Client: The target is 7-carboxy-7-deazaguanine synthase from a Gammaproteobacteria bacterium.

Target sequence: MNISELFHSIQGEGHLTGKPMFFIRTQGCSVKCPIREVCDQPESLGFKGGTRYTPAELAALALAAVGPRGWVSITGGEPLEQSDFDELVIACRQADLFINVQTSGLKRVNAPWDWCTVSPKAPVAQLQLLFAQELKVVFTGQSLAVLTDYYQQFSASNYYLQPCWRDGGCNTQETLDKVYELNRLGMQWEFSAQWHKYLGVR

Starting nanobody, numbered sequentially along the chain: QVQLQESGGGLVQPGGSLRLSCIASGRTDSIFLLGWFRQVPGKERTFVSGIQWFDGETYYVNSVKGRFTISRDRAKNTVYLQMNSLKPEDTAVYYCAADLLGEQGYYWGQGTQVTVSS

Computed backbone of the complex, before any changes:
């Protein structure tokens, strides 16, 4: 797998907020990272921003960091684009670790993870994942219709709206107002903060 | 490499009930999830409900929660959709779908018509 960063911290977002985790951030075909746009490169050259690890190496690092029955969070660009993603999930389970996956939902891989968080970047009709434990939408001003479509057409146990961070701040109040608006229509959306940014951890 | 056969569709009045069945055959040892989609003419297929094959975890879209119940019989390679309190909005062709480990895309049944009309 091509890895951008490895670190341990707390989960600062969504339903698993406060859980200690080992974070595996994949270096994927991230859309339009401005400093890392490499056109006409072979697929192997798309890993220049990252370091290669085997699934077994990553599971061993995770186990050393969090211990047995600890949590691993697999995130990044799009972790489901990594060809050995399912091997990583298997290796982590064999190490007695719990697995959180954070994905856009634009790819689908069938692997025995414990908790999937889908953060959609496209309309619900374009998603390949149709259900997860958690749908977490970063609020960039999406319409009521778009957010209602996610709620009605994507099966999740938990629906979160999360403020969008920019240089110097975020749209916290607009996001909270939208949560109230959605819930007045009979939906059950929750607010997700990025606590790690307020706490000054990774 | 998996074949799916639906049954149990039909005509029913509002408030009525139907039970759909889907029998899987062929490469059933790789099934990760069995479930149901529905399609109204002129629209895309939409997810309704699914069940993970080995652990029994169930998923429902919000429009059917509390009215529809998905279940499985692993010995018969069969998934069921119990549809209660049916509404005219539930009128659609219902497709059984199989999601297999290590593969992209769903395997589909031929569909069974459900019509809710007075």
């Amino acid at each position: 797998m091509n890895i951008s960063e490895l670190f341990h911290s707390i989960q600062g977002e969504g339903h698993l907020t406060g859980k200690p985790m080992f974070f595996i951030r994949t270096q994927g075909c991230s859309v339009k990272c401005p400093i890392r746009e490499v056109c006409d490169q072979p697929e192997s050259l798309g890993f220049k921003g990252g370091t290669r690890y085997t699934p077994a190496e990553l599971a061993a690092l995770a186990l050393a960091a969090v211990g047995p029955r600890g949590w691993v969070s697999i995130t990044g660009g799009e972790p489901l684009e990594q060809s050995d993603f399912d091997e990583l999930v298997i290796a982590c389970r064999q190490a007695d670790l719990f697995i959180n996956v954070q994905t856009s939902g634009l790819k689908r891989v069938n692997a025995p993870w414990d908790w999937c968080t889908v953060s959609p970047k496209a309309p619900v009709a374009q998603l390949q994942l149709l259900f997860a434990q958690e749908l977490k939408v970063v609020f960039t001003g999406q319409s009521l219709a778009v957010l209602t479509d996610y709620y009605q057409q994507f099966s999740a146990s938990n629906y979160y709206l999360q403020p969008c961070w920019r240089d110097g701040g975020c749209n916290t109040q607009e996001t909270l107002d939208k949560v109230y608006e959605l819930n007045r229509l009979g939906m059950q959306w929750e607010f997700s903060a990025q606590w790690h940014k307020y706490l000054g951890v990774r | 490499q998996v074949q799916l056969q639906e049954s149990g569709g039909g005509l029913v009045q509002p408030g009525g009930s139907l039970r759909l069945s889907c029998i899987a055959s062929g490469r059933t040892d790789s099934i990760f999830l069995l479930g149901w989609f529905r399609q109204v003419p002129g629209k895309e297929r939409t997810f309704v409900s699914g069940i993970q094959w080995f652990d029994g975890e169930t998923y429902y879209v919000n429009s059917v929660k509390g009215r529809f119940t998905i279940s499985r019989d692993r010995a018969k390679n069969t998934v069921y959709l119990q549809m209660n309190s049916l509404k005219p909005e539930d009128t659609a062709v219902y497709y059984c779908a199989a999601d297999l480990l290590g593969e992209q895309g769903y395997y589909w049944g031929q569909g069974t018509q459900v019509t809710v009309s007075s």

Consultant: The structures and binding changes discussed here are all computed, and none is confirmed by measurement.

Client: The first step is Y106F, in the binder's CDR3. Y106 packs against the target's R108 and L130. What happens?

Consultant: Binding is expected to stay about the same, so the starting design remains the template, the best so far. F106 keeps both contacts, although the binder's G105 loses its backbone hydrogen bond to R108. The tyrosine hydroxyl appears dispensable.

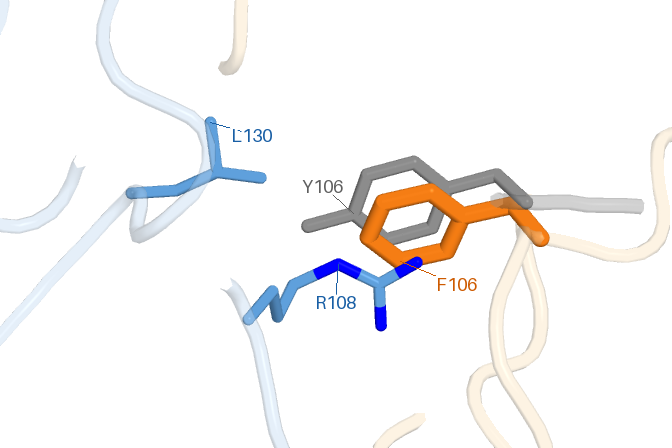
Y106F beside target R108 and L130, with the old side chain gray, the new one orange and target residues blue. Here and below, any dashes link polar atoms that lie close in one sampled model; the text follows the consensus of the predictions, so the two can differ.

Client: What about L101Y? This CDR3 leucine only grazes target N110.

Consultant: No real change is expected. Y101 is just as peripheral, so the ring seems to add little. A new contact elsewhere, between binder E44 and target A125, brings no evident gain.

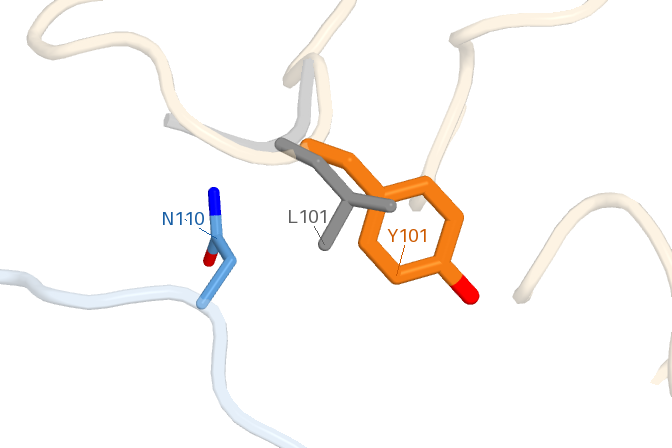
L101Y near target N110.

Client: In CDR2, Y59 rests against the target's F131. How does Y59T fare?

Consultant: It is expected to hurt, and Y59 stays. T59 still reaches F131, but a small, branched side chain probably covers that ring less well than another aromatic does.

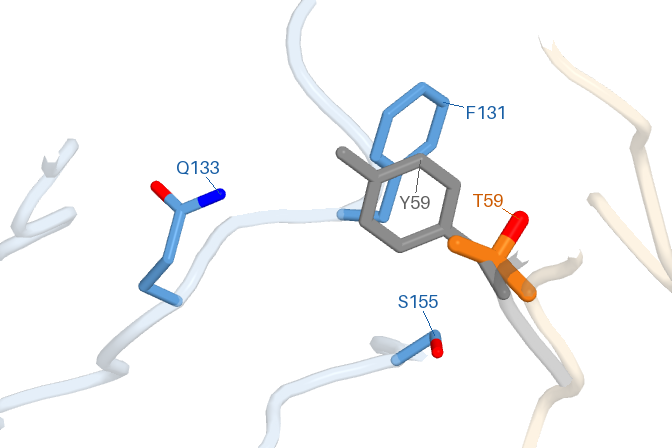
Y59T with target F131, Q133 and S155.

Client: And L101V, at the leucine that brushes target N110?

Consultant: Predicted binding holds steady. Valine also makes only glancing contact, which suggests that side-chain size matters little here in this template.

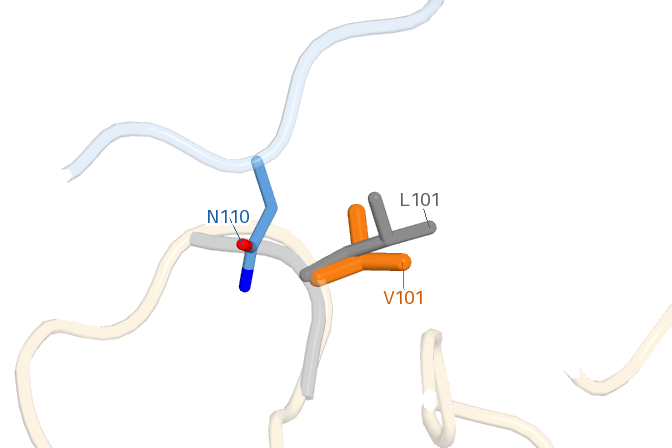
L101V beside target N110.

Client: L33, in CDR1, lies against target F131. What does L33V do?

Consultant: It is expected to make little difference, so the template keeps leucine. V33 still meets F131, and a shorter hydrocarbon side chain apparently suffices.

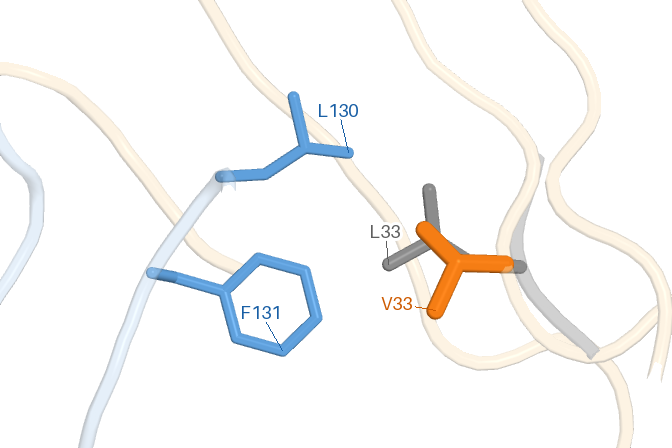
L33V with target L130 and F131.

Client: Next is D99R/L100R in CDR3. D99 forms a salt bridge with target R108 and a hydrogen bond with N110, while the backbone of L100 also bonds to N110.

Consultant: The pair is expected to hurt and is dropped. No reliable binding pose emerges, so the new contacts are unknown. Added positive charge near the target's R108 could be repulsive, but neither mutation can be blamed individually.

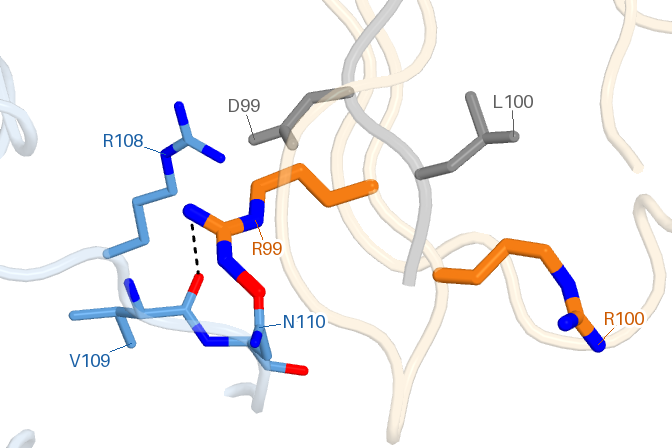
D99R/L100R with target R108, V109 and N110.

Client: What about Q52Y/D99E? Q52, in CDR2, skims target F131, and D99 has those bonds to R108 and N110.

Consultant: This is expected to hurt a great deal, and the template stands. Again the pose is too uncertain to read. Glutamate keeps the charge but reaches farther, while tyrosine adds bulk. Either might disturb the fit, and this step cannot separate them.

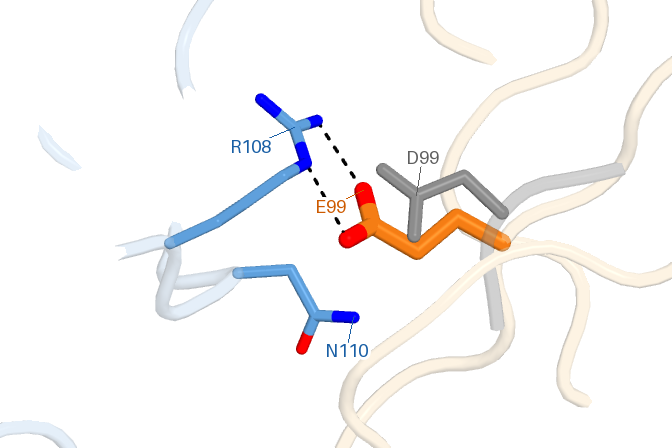
The D99E mutation with target R108 and N110.

Client: F32, in CDR1, packs against target N110. How about F32Y?

Consultant: The expected effect is neutral. Y32 makes only light contact with the target's N110 and A111, and its hydroxyl finds no evident partner. Phenylalanine stays.

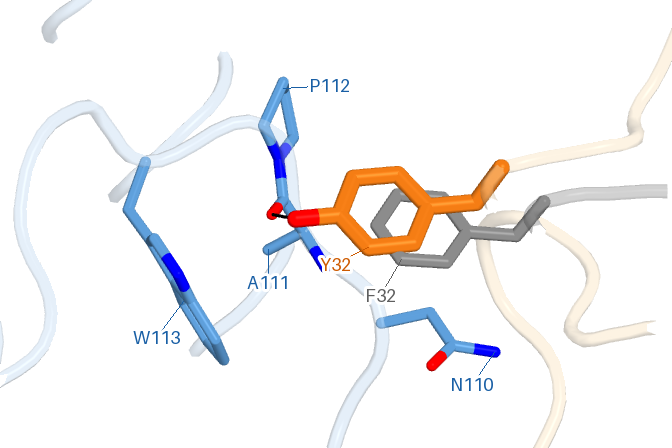
F32Y with target N110, A111, P112 and W113.

Client: Back to the tyrosine against target F131: what does Y59E do?

Consultant: Glutamate is expected to hurt, leaving the template as it is. Its placement cannot be modelled with confidence. Together with the threonine result, this suggests that F131 favors a broad ring at binder position 59 over a small or charged side chain.

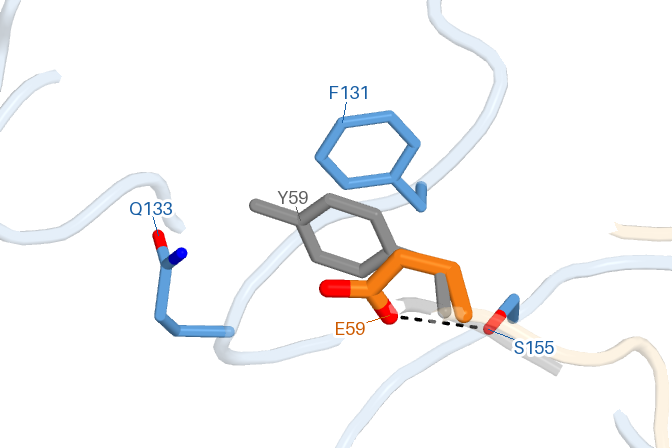
Y59E with target F131, Q133 and S155.

Client: Q104, in CDR3, hydrogen-bonds to the backbone of target R108. What comes of Q104R?

Consultant: It is expected neither to help nor to hurt. R104 bonds to the backbones of the target's L80 and Q82, packs against V109, and bonds to R108 through its own backbone. The cost of immobilizing a long, charged side chain may offset those contacts. It is not carried forward.

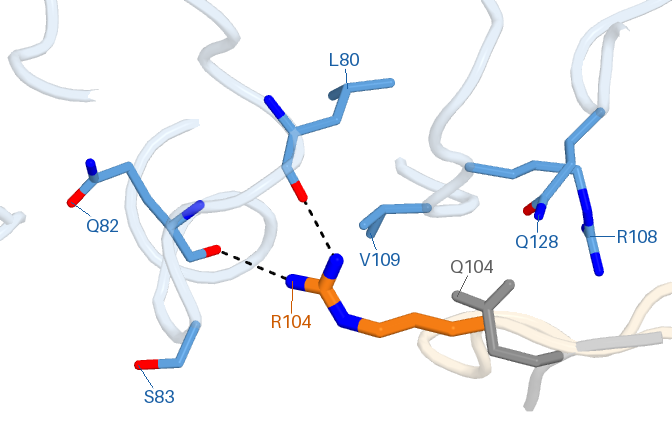
Q104R with target L80, Q82, S83, R108, V109 and Q128.

Client: Now D99L/Y106F. D99 bonds to target R108 and N110, and Y106 lies against R108 and L130.

Consultant: Binding is expected to be about level, so the template is unchanged. L99 replaces the polar bonds with packing against R108 and N110, and F106 retains only R108. Binder G105 loses its bond to R108. However, binder F32 gains contact with target A111, Y59 bonds to target Q133, and K65 bonds to the backbone of target A156. The salt bridge thus seems replaceable, perhaps because these other contacts compensate.

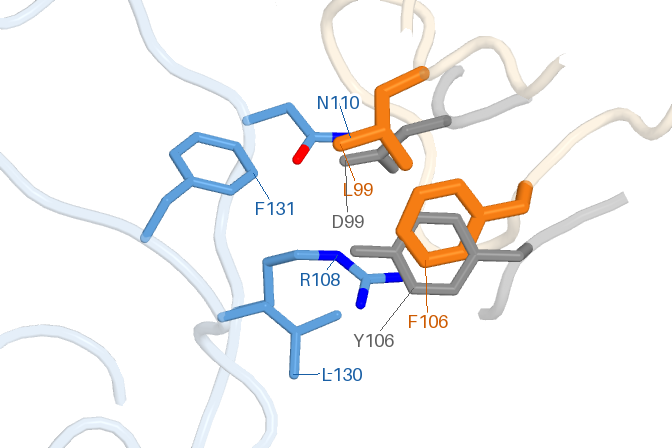
D99L/Y106F with target R108, N110, L130 and F131.

Client: E57, in CDR2, is at the fringe of target Q133. What about E57S?

Consultant: This is expected to help, and it becomes the template. S57 has no persistent target contact. Binder F32 picks up target A111, while G105 loses its backbone bond to R108. The contacts do not really explain the gain, though shedding an unpaired charge at the interface edge may contribute.

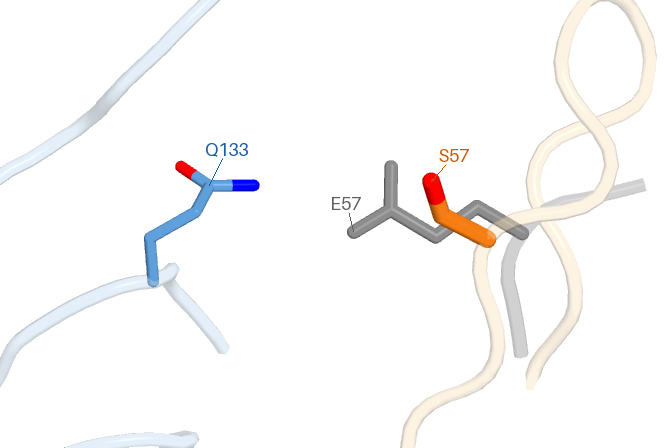
E57S near target Q133.

Client: With S57 in place, how does Q104T fare? The glutamine bonds to the backbone of target R108.

Consultant: No appreciable shift is expected, and Q104 stays. T104 bonds to R108 through its own backbone, as arginine did. That bond needs no particular side chain, which may explain the tolerance here.

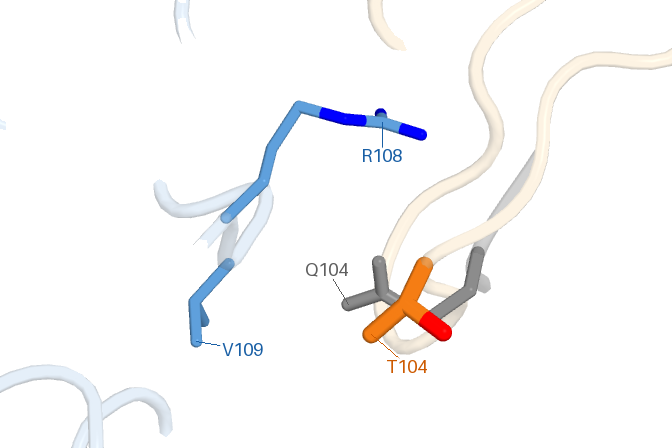
Q104T with target R108 and V109.

Client: Then Q52R, at the CDR2 glutamine that just reaches target F131?

Consultant: Arginine is expected to help, and it joins S57 in the template. R52 hydrogen-bonds to the backbone of target W113. Binder Y59 gains packing against target A132, while V61 loses its contact with target Q153. Arginine's long reach and hydrogen-bond donors probably turn a marginal position into a useful anchor.

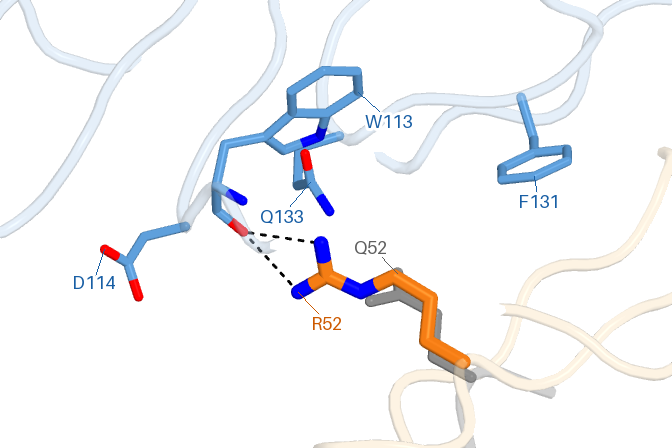
Q52R with target W113, D114, F131 and Q133.

Client: What about E103D/G105P in CDR3? E103 lightly touches target N110, and G105 has only slight contact with R108.

Consultant: Together they are expected to help greatly, and both enter the template. D103 packs against target V109, while P105 remains at the edge of R108. Nearby, binder G102 forms a backbone-to-backbone hydrogen bond with target N110, L101 settles against A111, and F32 reaches F131. Proline may restrict the loop to a shape that fits, and the shorter aspartate may let it sit closer. Neither mutation appears alone, so the credit belongs to the pair.

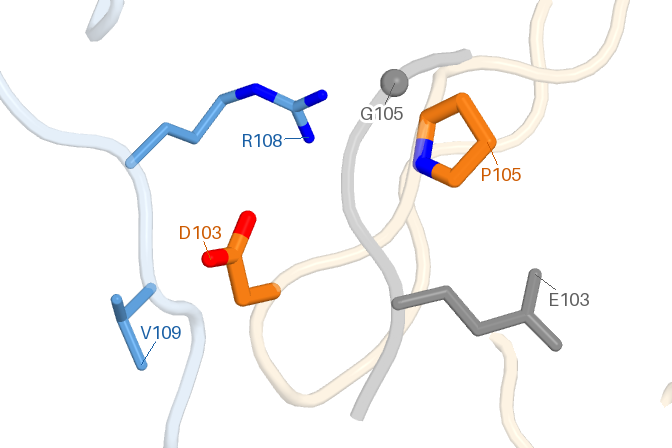
E103D/G105P with target R108 and V109.

Client: And L33Q on that template, where the CDR1 leucine packs against target F131?

Consultant: It is expected to hurt, so leucine stays. Q33 still meets F131 and adds a hydrogen bond to target N110. Binder D103 also gains a salt bridge with target K107, and F32 gains contact with P112. But packing is lost between binder F32 and target F131, Y59 and A132, and L101 and A111. Since valine was tolerated on the earlier template, the likely problem is a polar amide unsettling a hydrophobic cluster.

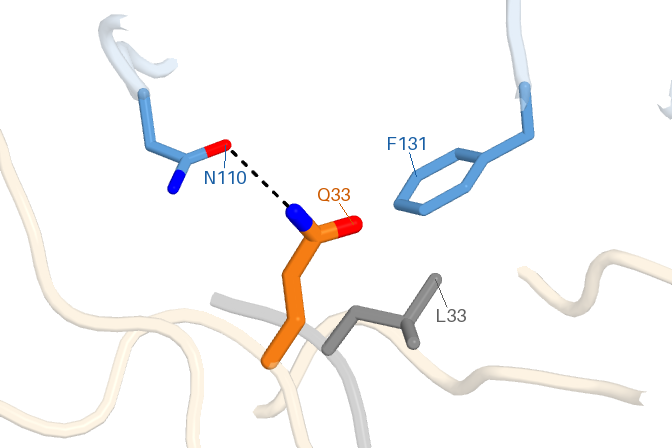
L33Q with target N110 and F131.

Client: Which design is best overall?

Consultant: The one carrying Q52R/E57S/E103D/G105P. It is predicted to bind far better than the starting nanobody, and its interface is modelled with confidence.

Final sequence: QVQLQESGGGLVQPGGSLRLSCIASGRTDSIFLLGWFRQVPGKERTFVSGIRWFDGSTYYVNSVKGRFTISRDRAKNTVYLQMNSLKPEDTAVYYCAADLLGDQPYYWGQGTQVTVSS

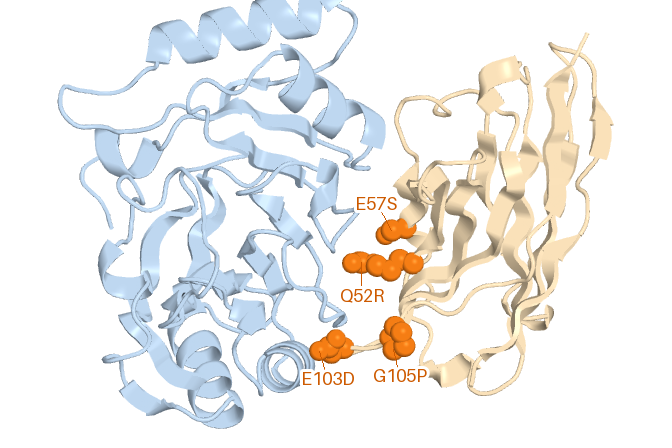
The whole final complex, with the target pale blue, the binder pale orange and side chains that differ from the start shown as orange spheres.

Client: So what does this target want from a binder?

Consultant: The predictions favor hydrophobic cover for the target's L130 and F131, supplied by binder F32, L33, F37, F47 and Y59. They favor an aromatic ring at 59 and a nonpolar side chain at 33. Framework residues Y60, N62 and K65 extend the modelled interface with hydrogen bonds to the target's S155, Y151, Y159 and A156.

Along the target's R108 to W113 loop, they favor a CDR3 that fits closely and bonds through its backbone, with D103 and P105 together. Binder position 52 benefits from arginine reaching the W113 backbone, and 57 does better with serine than glutamate. Aspartate at 99 pairs with target R108, although leucine is tolerated alongside F106. Positions 101 and 104 accept varied side chains, at least before the D103/P105 pair is introduced.

The mutations to avoid are threonine or glutamate at 59, glutamine at 33, and the combinations D99R/L100R and Q52Y/D99E. Above all, the predictions favor preserving the packing around target F131 and A111 over adding polar bonds at its expense.